# Notes on an Antibody Interface with Thioredoxin

The most distinctive residue in this binding site is a tryptophan, sitting just before the Cys-Gly-Pro-Cys motif at the active site of the target, bacterial thioredoxin. Around it lies a mostly nonpolar surface built from loops, a helix and strand edges.

Target sequence: MSNAIKVTKSTFENEVLTQAQLTIVKFGAEWCGPCKKLDPIIDEIVKDNGDVKVCYVDIDHDGELAAEYGILSVPSTLFFKQGKVMSSIIGLVPKAKLQTAIDQYK

Starting antibody, heavy chain (HC) then light chain (LC): VH: EVKLEESGGGLVQPGGSMKLSCVASGITLSDYLVSWVRQSPEKGLEWVAEIRPKKKNYATHYAASVKGRFTISRDDSKSSVYLQMNNLRPEDTGIYYCTTYREYFLGGIYWGQGTSLTVSS VL: DIVLTQSPASLAVSLGQRATISCRASESVTLKVESALNWFQQRPGQPPKLLIYAASQLVSGVPARFSGSGSGTDFSLNIHPMEEDDTAMYFCQQILKSPFTFGGGTKLEIK

Residues are numbered sequentially along each chain. The structures are computed, and so is every effect on binding described here: none was measured in an experiment.

The tryptophan is target Trp31. In the starting model, HC Arg102 and Phe105 packed against it. HC Tyr104 lay across target Ile59, Ala66, Ile71, Leu72 and Val74, while the LC covered the stretch from Glu68 to Ser73 and reached Ser76 and Ile90. Each mutant below was compared with the baseline, meaning the best design so far.

## 1. HC Pro53→Thr and LC Glu34→Gln

HC Pro53, in CDR-H2, had no steady contact with the target. LC Glu34, in CDR-L1, packed on target Ile71, Leu72 and Ile90, and hydrogen-bonded to Ser76 and to the backbone of Leu72 and Ser73.

Under this pair of mutations, binding to the target was predicted to be better, and the mutant became the new baseline. Gln34 kept the packing and the hydrogen bonds to Ser76 and the Leu72 backbone, but lost the one to Ser73. Thr53 still touched nothing. Plausibly, a neutral amide suited this spot better than a negative charge, though the pair was not separated.

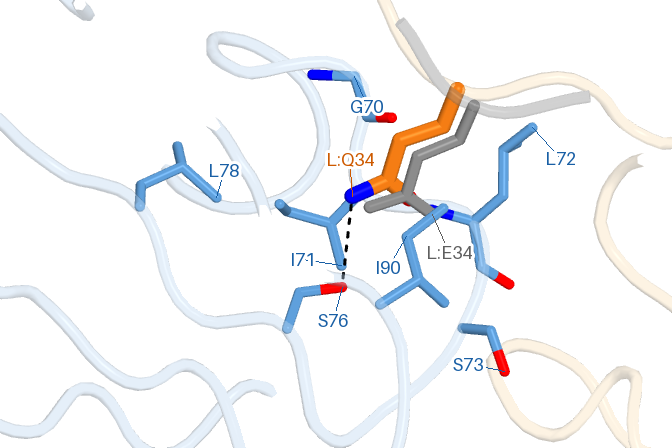
LC Glu34→Gln, with the old side chain in gray, the new one in orange and target residues including Ile71, Leu72, Ser76 and Ile90 in blue. These views use one predicted model apiece and draw its polar contacts as dashes; the text goes by what most predictions agree on, which may be fewer bonds.

## 2. HC Tyr104→Phe and LC Gln34→Asn

In the baseline, HC Tyr104, in CDR-H3, packed on target Trp31, Ile59, Ala66, Ile71 and Val74 and shared a backbone-backbone hydrogen bond with Val74. LC Gln34 held the contacts just described.

Judged against the baseline, this mutant's predicted hold on the target was looser, so the baseline stayed. Phe104 kept most of the packing and the backbone bond. Asn34 bonded to the backbone of Leu72 and Ser73, but lost Ile71, Ile90 and Ser76. The shorter side chain at LC 34 may have reached too little, although the two mutations were tested together.

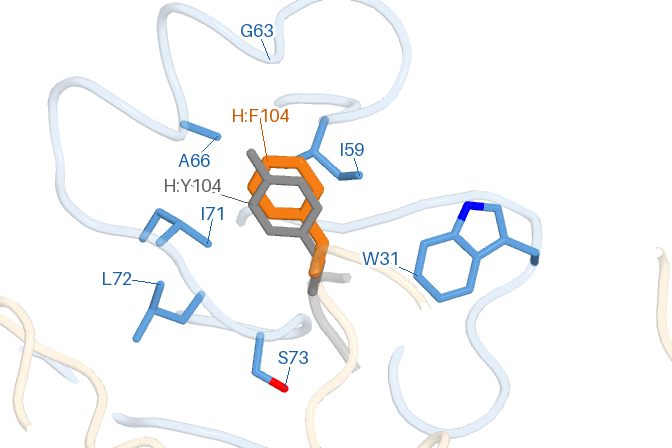
HC Tyr104→Phe beside target Trp31, Ile59, Ala66 and Ile71.

## 3. HC Tyr104→Ile and LC Gln57→Ile

HC Tyr104 again gave up its aromatic ring and the contacts listed above. LC Gln57, in CDR-L2, had packed on target Ile90.

A double change was made to the binder, and the predicted outcome for binding was a large decline; the baseline was kept. The model could not place this mutant reliably, so its new contacts cannot be described. Losing the broad aromatic side chain at HC 104 may have contributed, but the LC mutation cannot be ruled out.

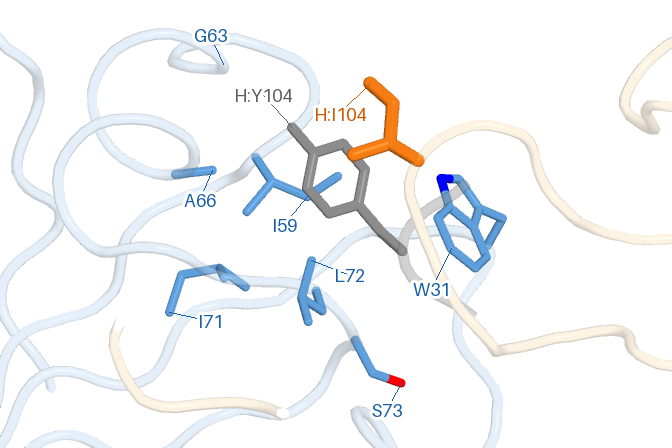
HC Tyr104→Ile laid onto the earlier design's pose, near target Trp31, Ile59, Ala66 and Ile71.

## 4. HC Tyr104→His and LC Gln57→Tyr

The same two positions changed, starting from the same contacts: HC Tyr104 on its nonpolar patch and LC Gln57 on target Ile90.

Under these mutations, binding to the target was predicted to be far worse, and the baseline did not move. His104 packed only on Ile59, while its side chain hydrogen-bonded to the Ile71 backbone and the backbone bond with Val74 survived. Tyr57 kept Ile90 and added hydrogen bonds to the backbone of Ser88 and Ile90. A likely reason is that the smaller, more polar His covered the nonpolar patch poorly; the extra hydrogen bonds did not make up for it.

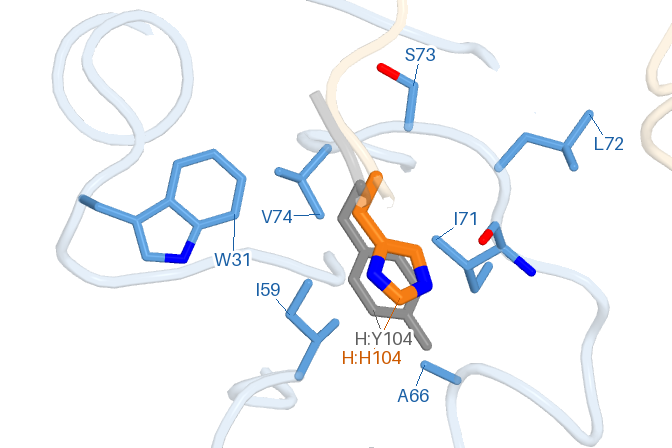
HC Tyr104→His with target Ile59, Ala66, Ile71 and Val74.

## 5. LC Leu31→Trp and LC Lys32→Asn

Both positions are in CDR-L1. Leu31 packed on target Gly70 and Leu72; Lys32 packed on Glu68, Tyr69 and Gly70.

Judged against the baseline, the mutant's predicted hold was far looser, so it was set aside. Trp31 kept both old contacts and added Ala67. Asn32 hydrogen-bonded to the Tyr69 backbone but lost its packing, and HC Tyr104 no longer reached Trp31. One possible reason is the loss of a long, positively charged side chain beside acidic Glu68, though the bulky Trp may be equally to blame.

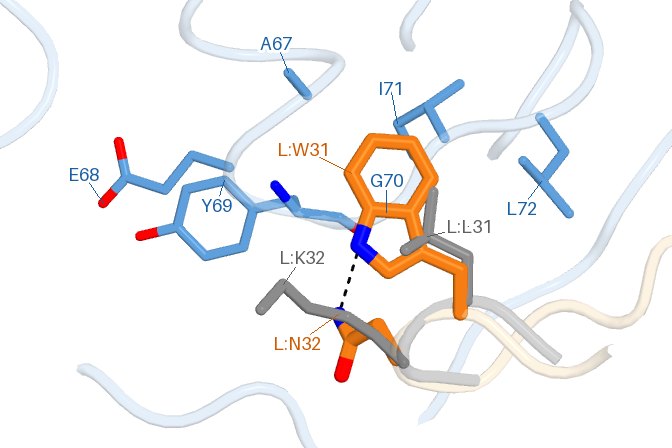
LC Leu31→Trp and Lys32→Asn with target Ala67, Glu68, Tyr69, Gly70 and Leu72.

## 6. HC Arg102→Glu and LC Gln57→Val

HC Arg102, in CDR-H3, packed on target Trp31. LC Gln57 packed on Ile90.

The binder was changed at both positions, and the predicted outcome was a decline; the baseline stood. Glu102 had no steady contact, whereas Val57 still packed on Ile90. HC Tyr104 also lost Ala66, Ile71 and Val74, while LC Val33 gained Ser88. The shorter, oppositely charged Glu probably could not replace Arg against the tryptophan, but Val57 remained a confounder.

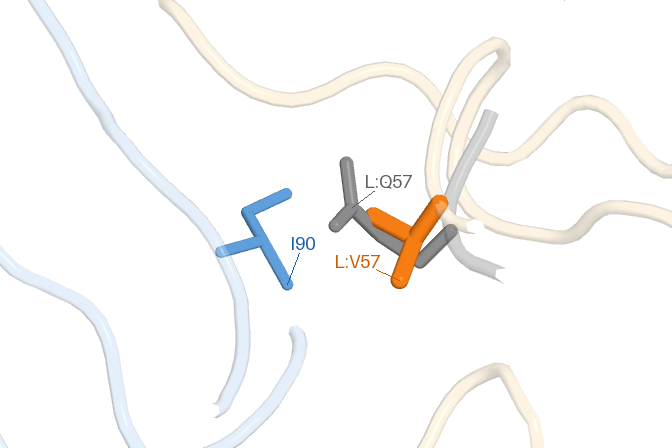
LC Gln57→Val against target Ile90.

## 7. HC Tyr104→Trp and HC Phe105→Ser

HC Tyr104 still had its baseline contacts. Its neighbor Phe105 packed on target Trp31 and Pro34.

Under this double mutation, binding to the target was predicted to be essentially unaffected, and the baseline was retained. Trp104 packed on Ile59, Gly63, Ala66, Ile71 and Val74, hydrogen-bonded to the Ile71 backbone and kept the backbone bond with Val74. Ser105 made only slight contact with Leu72 and Ser73. The larger aromatic side chain may have offset the lost Phe packing, but equal and opposite effects were not shown separately.

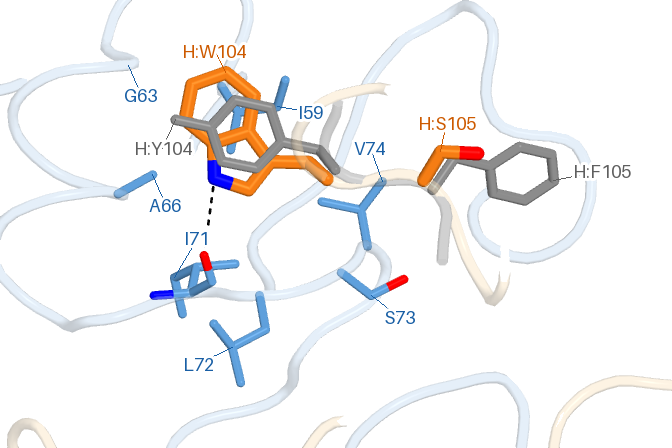
HC Tyr104→Trp and Phe105→Ser with target Ile59, Gly63, Ala66, Ile71 and Ser73.

## 8. HC Tyr104→Ile and LC Leu31→Ile

Ile returned at HC 104, this time paired with a change at LC Leu31, which had packed on target Gly70 and Leu72.

Judged against the baseline, this mutant's predicted hold was looser, and the baseline remained. Ile104 packed on Ile59, Ile71, Ser73 and Val74, but lost Trp31, Ala66 and the backbone bond with Val74. Ile31 kept only Gly70. HC Phe105 also lost Trp31 and Pro34. An aliphatic side chain at HC 104 probably covered less of the patch than an aromatic one.

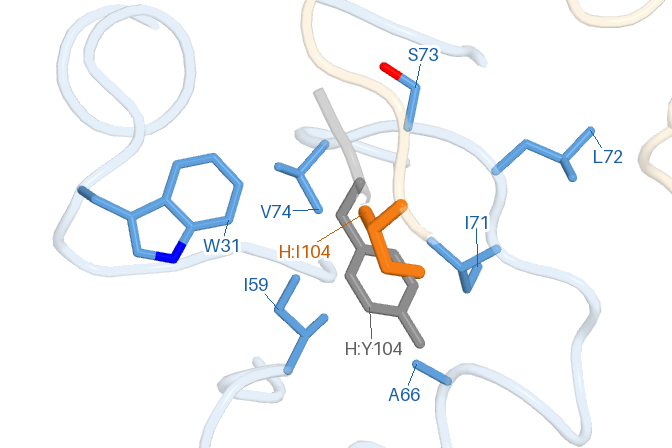
HC Tyr104→Ile with target Trp31, Ile59, Ala66, Ile71 and Val74.

## 9. HC Phe105→Asp and LC Phe100→Tyr

HC Phe105 packed on target Trp31 and Pro34. LC Phe100, in CDR-L3, had no steady contact.

The binder was changed at both sites, and the predicted outcome for binding was an improvement; this mutant became the new baseline. Asp105 kept Trp31 but lost Pro34, and Tyr100 still touched nothing. The backbone of HC Tyr104 gained a hydrogen bond to Ser73, and LC Val33 gained Val85 and Ser87. Other packing was lost, so the contacts do not clearly explain the gain.

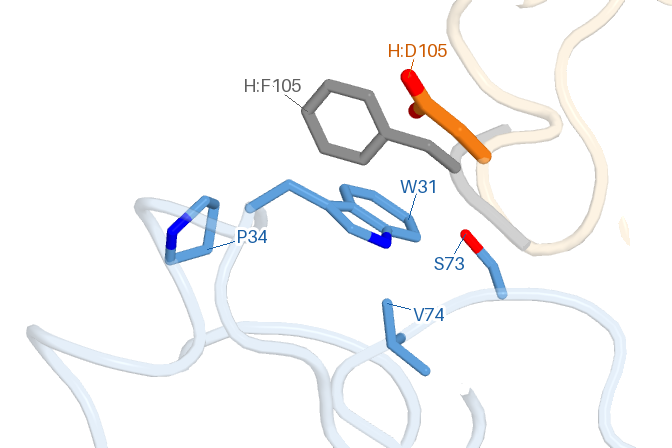
HC Phe105→Asp with target Trp31, Pro34, Ser73 and Val74.

## 10. LC Val33→Gln and LC Ala36→Gly

In CDR-L1 of the new baseline, Val33 packed on target Val85, Ser87 and Ser88, and Ala36 packed on Leu72.

Under these mutations, binding to the target was predicted to be about the same, and the baseline was kept. Gln33 packed on Ser88 and hydrogen-bonded to its backbone, but lost Val85 and Ser87. Gly36 only grazed Leu72. The polar contact may have compensated for the lost packing.

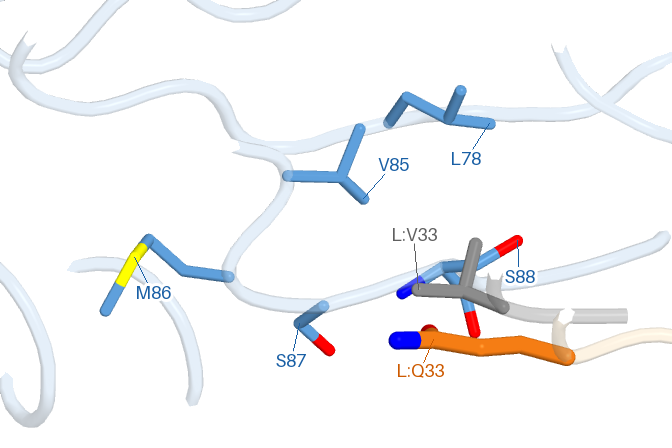
LC Val33→Gln with target Val85, Ser87 and Ser88.

## 11. HC Arg102→Gln and HC Tyr104→Leu

HC Arg102 packed on target Trp31. HC Tyr104 packed on Trp31, Ile59, Ala66, Ile71 and Val74, with backbone hydrogen bonds to Ser73 and Val74.

Judged against the baseline, the mutant's predicted hold was looser, so nothing was carried forward. Gln102 made only marginal contact with Trp31. Leu104 kept much of its packing and added Leu72, but lost Trp31, Ala66 and the bond to Ser73. Weaker coverage of the tryptophan from both positions is a reasonable explanation.

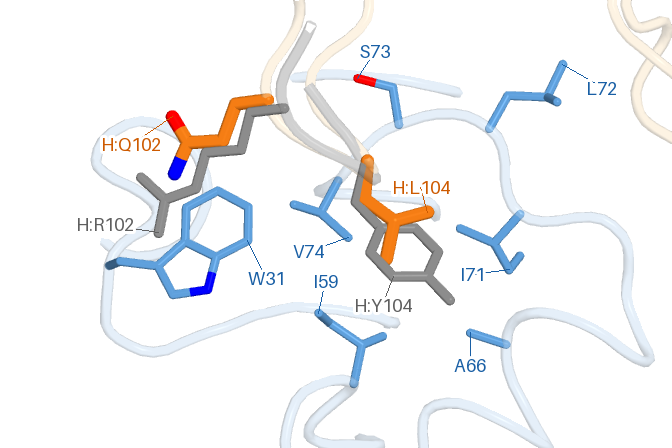
HC Tyr104→Leu and Arg102→Gln with target Trp31, Ile59, Ala66 and Ile71.

## 12. HC Tyr104→Phe and HC Gly108→Lys

HC Tyr104 had the contacts given in the previous section. HC Gly108, also in CDR-H3, had no steady contact.

The binder was changed at both positions, and the predicted outcome was an improvement; the mutant became the new baseline. Phe104 packed on Ile59, Gly63, Ala66 and Ile71 and kept the backbone bond with Val74. Lys108 touched nothing. Elsewhere, HC Lys55 hydrogen-bonded to the Asp60 backbone, HC Leu106 formed a backbone-backbone bond with Leu72, and LC Tyr53 packed on Ser73. Phe's nonpolar ring suited its nonpolar surroundings, but Lys108's share is unknown.

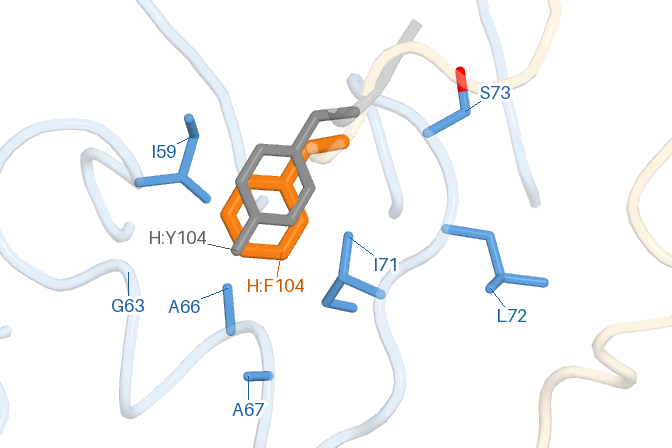
HC Tyr104→Phe with target Ile59, Gly63, Ala66 and Ile71.

## 13. LC Tyr53→Arg and LC Ile95→Lys

LC Tyr53, a framework residue, packed on target Ser73. LC Ile95, in CDR-L3, only brushed Leu72.

Under this pair, binding to the target was predicted to be far worse, and the baseline stayed. Arg53 barely reached Ser73 and Lys95 had no steady contact. The HC Leu106 backbone bond with Leu72 and the packing of LC Lys32 on Val85 also disappeared. Two added positive charges found no compensating contact, a possible reason for the decline.

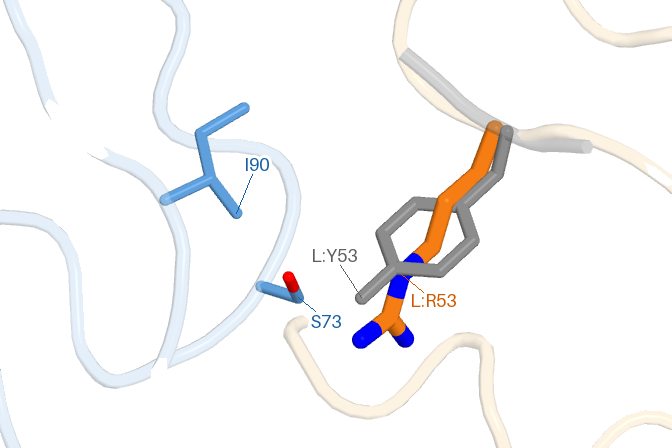
LC Tyr53→Arg near target Ser73 and Ile90.

## 14. HC Phe104→Glu and LC Tyr53→Arg

HC Phe104 packed on target Ile59, Gly63, Ala66 and Ile71, with its backbone bonded to Val74. LC Tyr53 packed on Ser73.

Judged against the baseline, this mutant's predicted hold was far looser, and the baseline was unchanged. No reliable placement emerged, so new contacts cannot be given. A negative charge facing a nonpolar patch is a likely problem, though Arg53 may also have contributed.

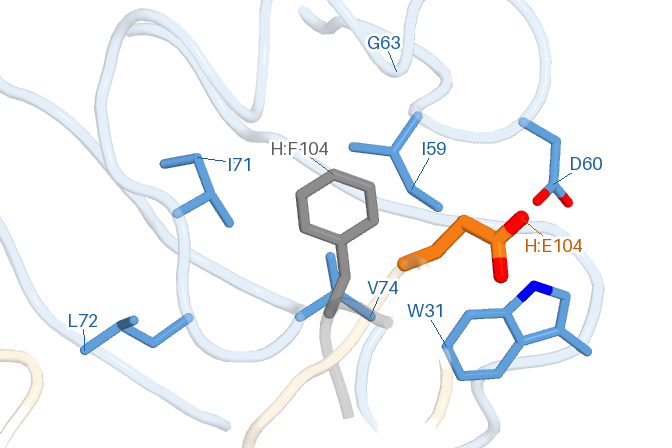
HC Phe104→Glu laid onto the earlier design's pose, near target Trp31, Ile59, Gly63 and Ile71.

## 15. LC Leu31→Phe and LC Gln34→Met

LC Leu31 packed on target Gly70. LC Gln34 packed on Ile71, Leu72, Ser88 and Ile90, and hydrogen-bonded to Ser76, Ser88 and the Leu72 backbone.

The binder was changed at both positions, and the predicted outcome was a large decline; the baseline held. Phe31 still packed on Gly70. Met34 kept Ile71, Leu72 and Ile90 but lost every hydrogen bond. Nonpolar Met probably could not serve the polar part of this site, although Phe31 was not tested alone.

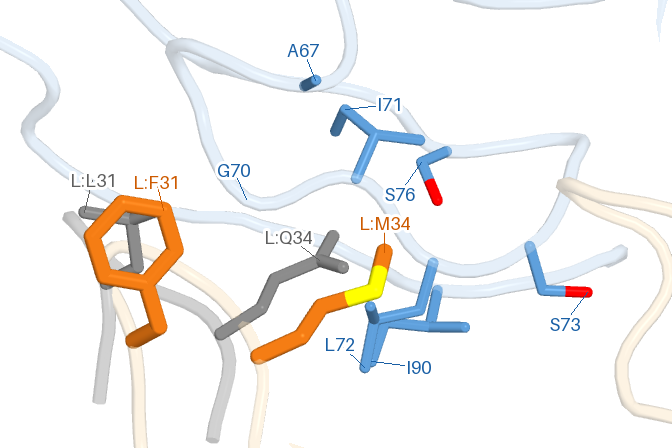
LC Gln34→Met and Leu31→Phe with target Gly70, Ile71, Leu72, Ser76 and Ile90.

## The best design and its lessons

The best design was the mutant from section 12, predicted to bind far better than the start. It carried HC Thr53, Phe104, Asp105 and Lys108, with LC Gln34 and Tyr100.

Best design, HC then LC: VH: EVKLEESGGGLVQPGGSMKLSCVASGITLSDYLVSWVRQSPEKGLEWVAEIRTKKKNYATHYAASVKGRFTISRDDSKSSVYLQMNNLRPEDTGIYYCTTYREFDLGKIYWGQGTSLTVSS VL: DIVLTQSPASLAVSLGQRATISCRASESVTLKVQSALNWFQQRPGQPPKLLIYAASQLVSGVPARFSGSGSGTDFSLNIHPMEEDDTAMYFCQQILKSPYTFGGGTKLEIK

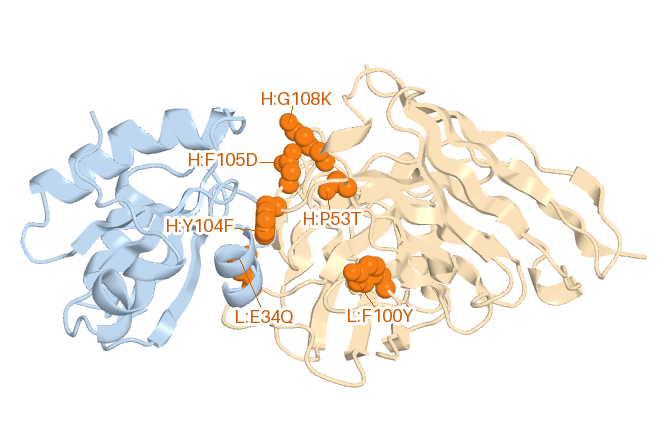
The whole complex, with the target in pale blue, the binder in pale orange and the side chains that differ from the start as orange spheres.

The predictions favored an aromatic, largely nonpolar side chain at HC 104, against target Ile59, Ala66 and Ile71. Phe appeared in the best design, and Trp was tolerated alongside Ser105. Ile, Leu, His and Glu all came with declines, though always with a second mutation.

At LC 34, they favored Gln, long enough to pack on Ile71 and Ile90 and polar enough to bond with Ser76 and the Leu72 backbone. Shorter Asn and nonpolar Met both accompanied declines.

Arg was the safer choice at HC 102, beside target Trp31, since Glu and Gln each lost contact there. HC 105 did not require an aromatic residue: Asp was favored in its pairing. LC 33 accepted Val or Gln.

The evidence also supported keeping LC Leu31, Lys32, Tyr53 and Gln57, but more cautiously, because no change at these positions was tested alone. Arg at LC 53 is best avoided, as it accompanied a large decline twice. The contributions of HC Thr53, HC Lys108 and LC Tyr100, which had no steady contact with the target, remain unresolved.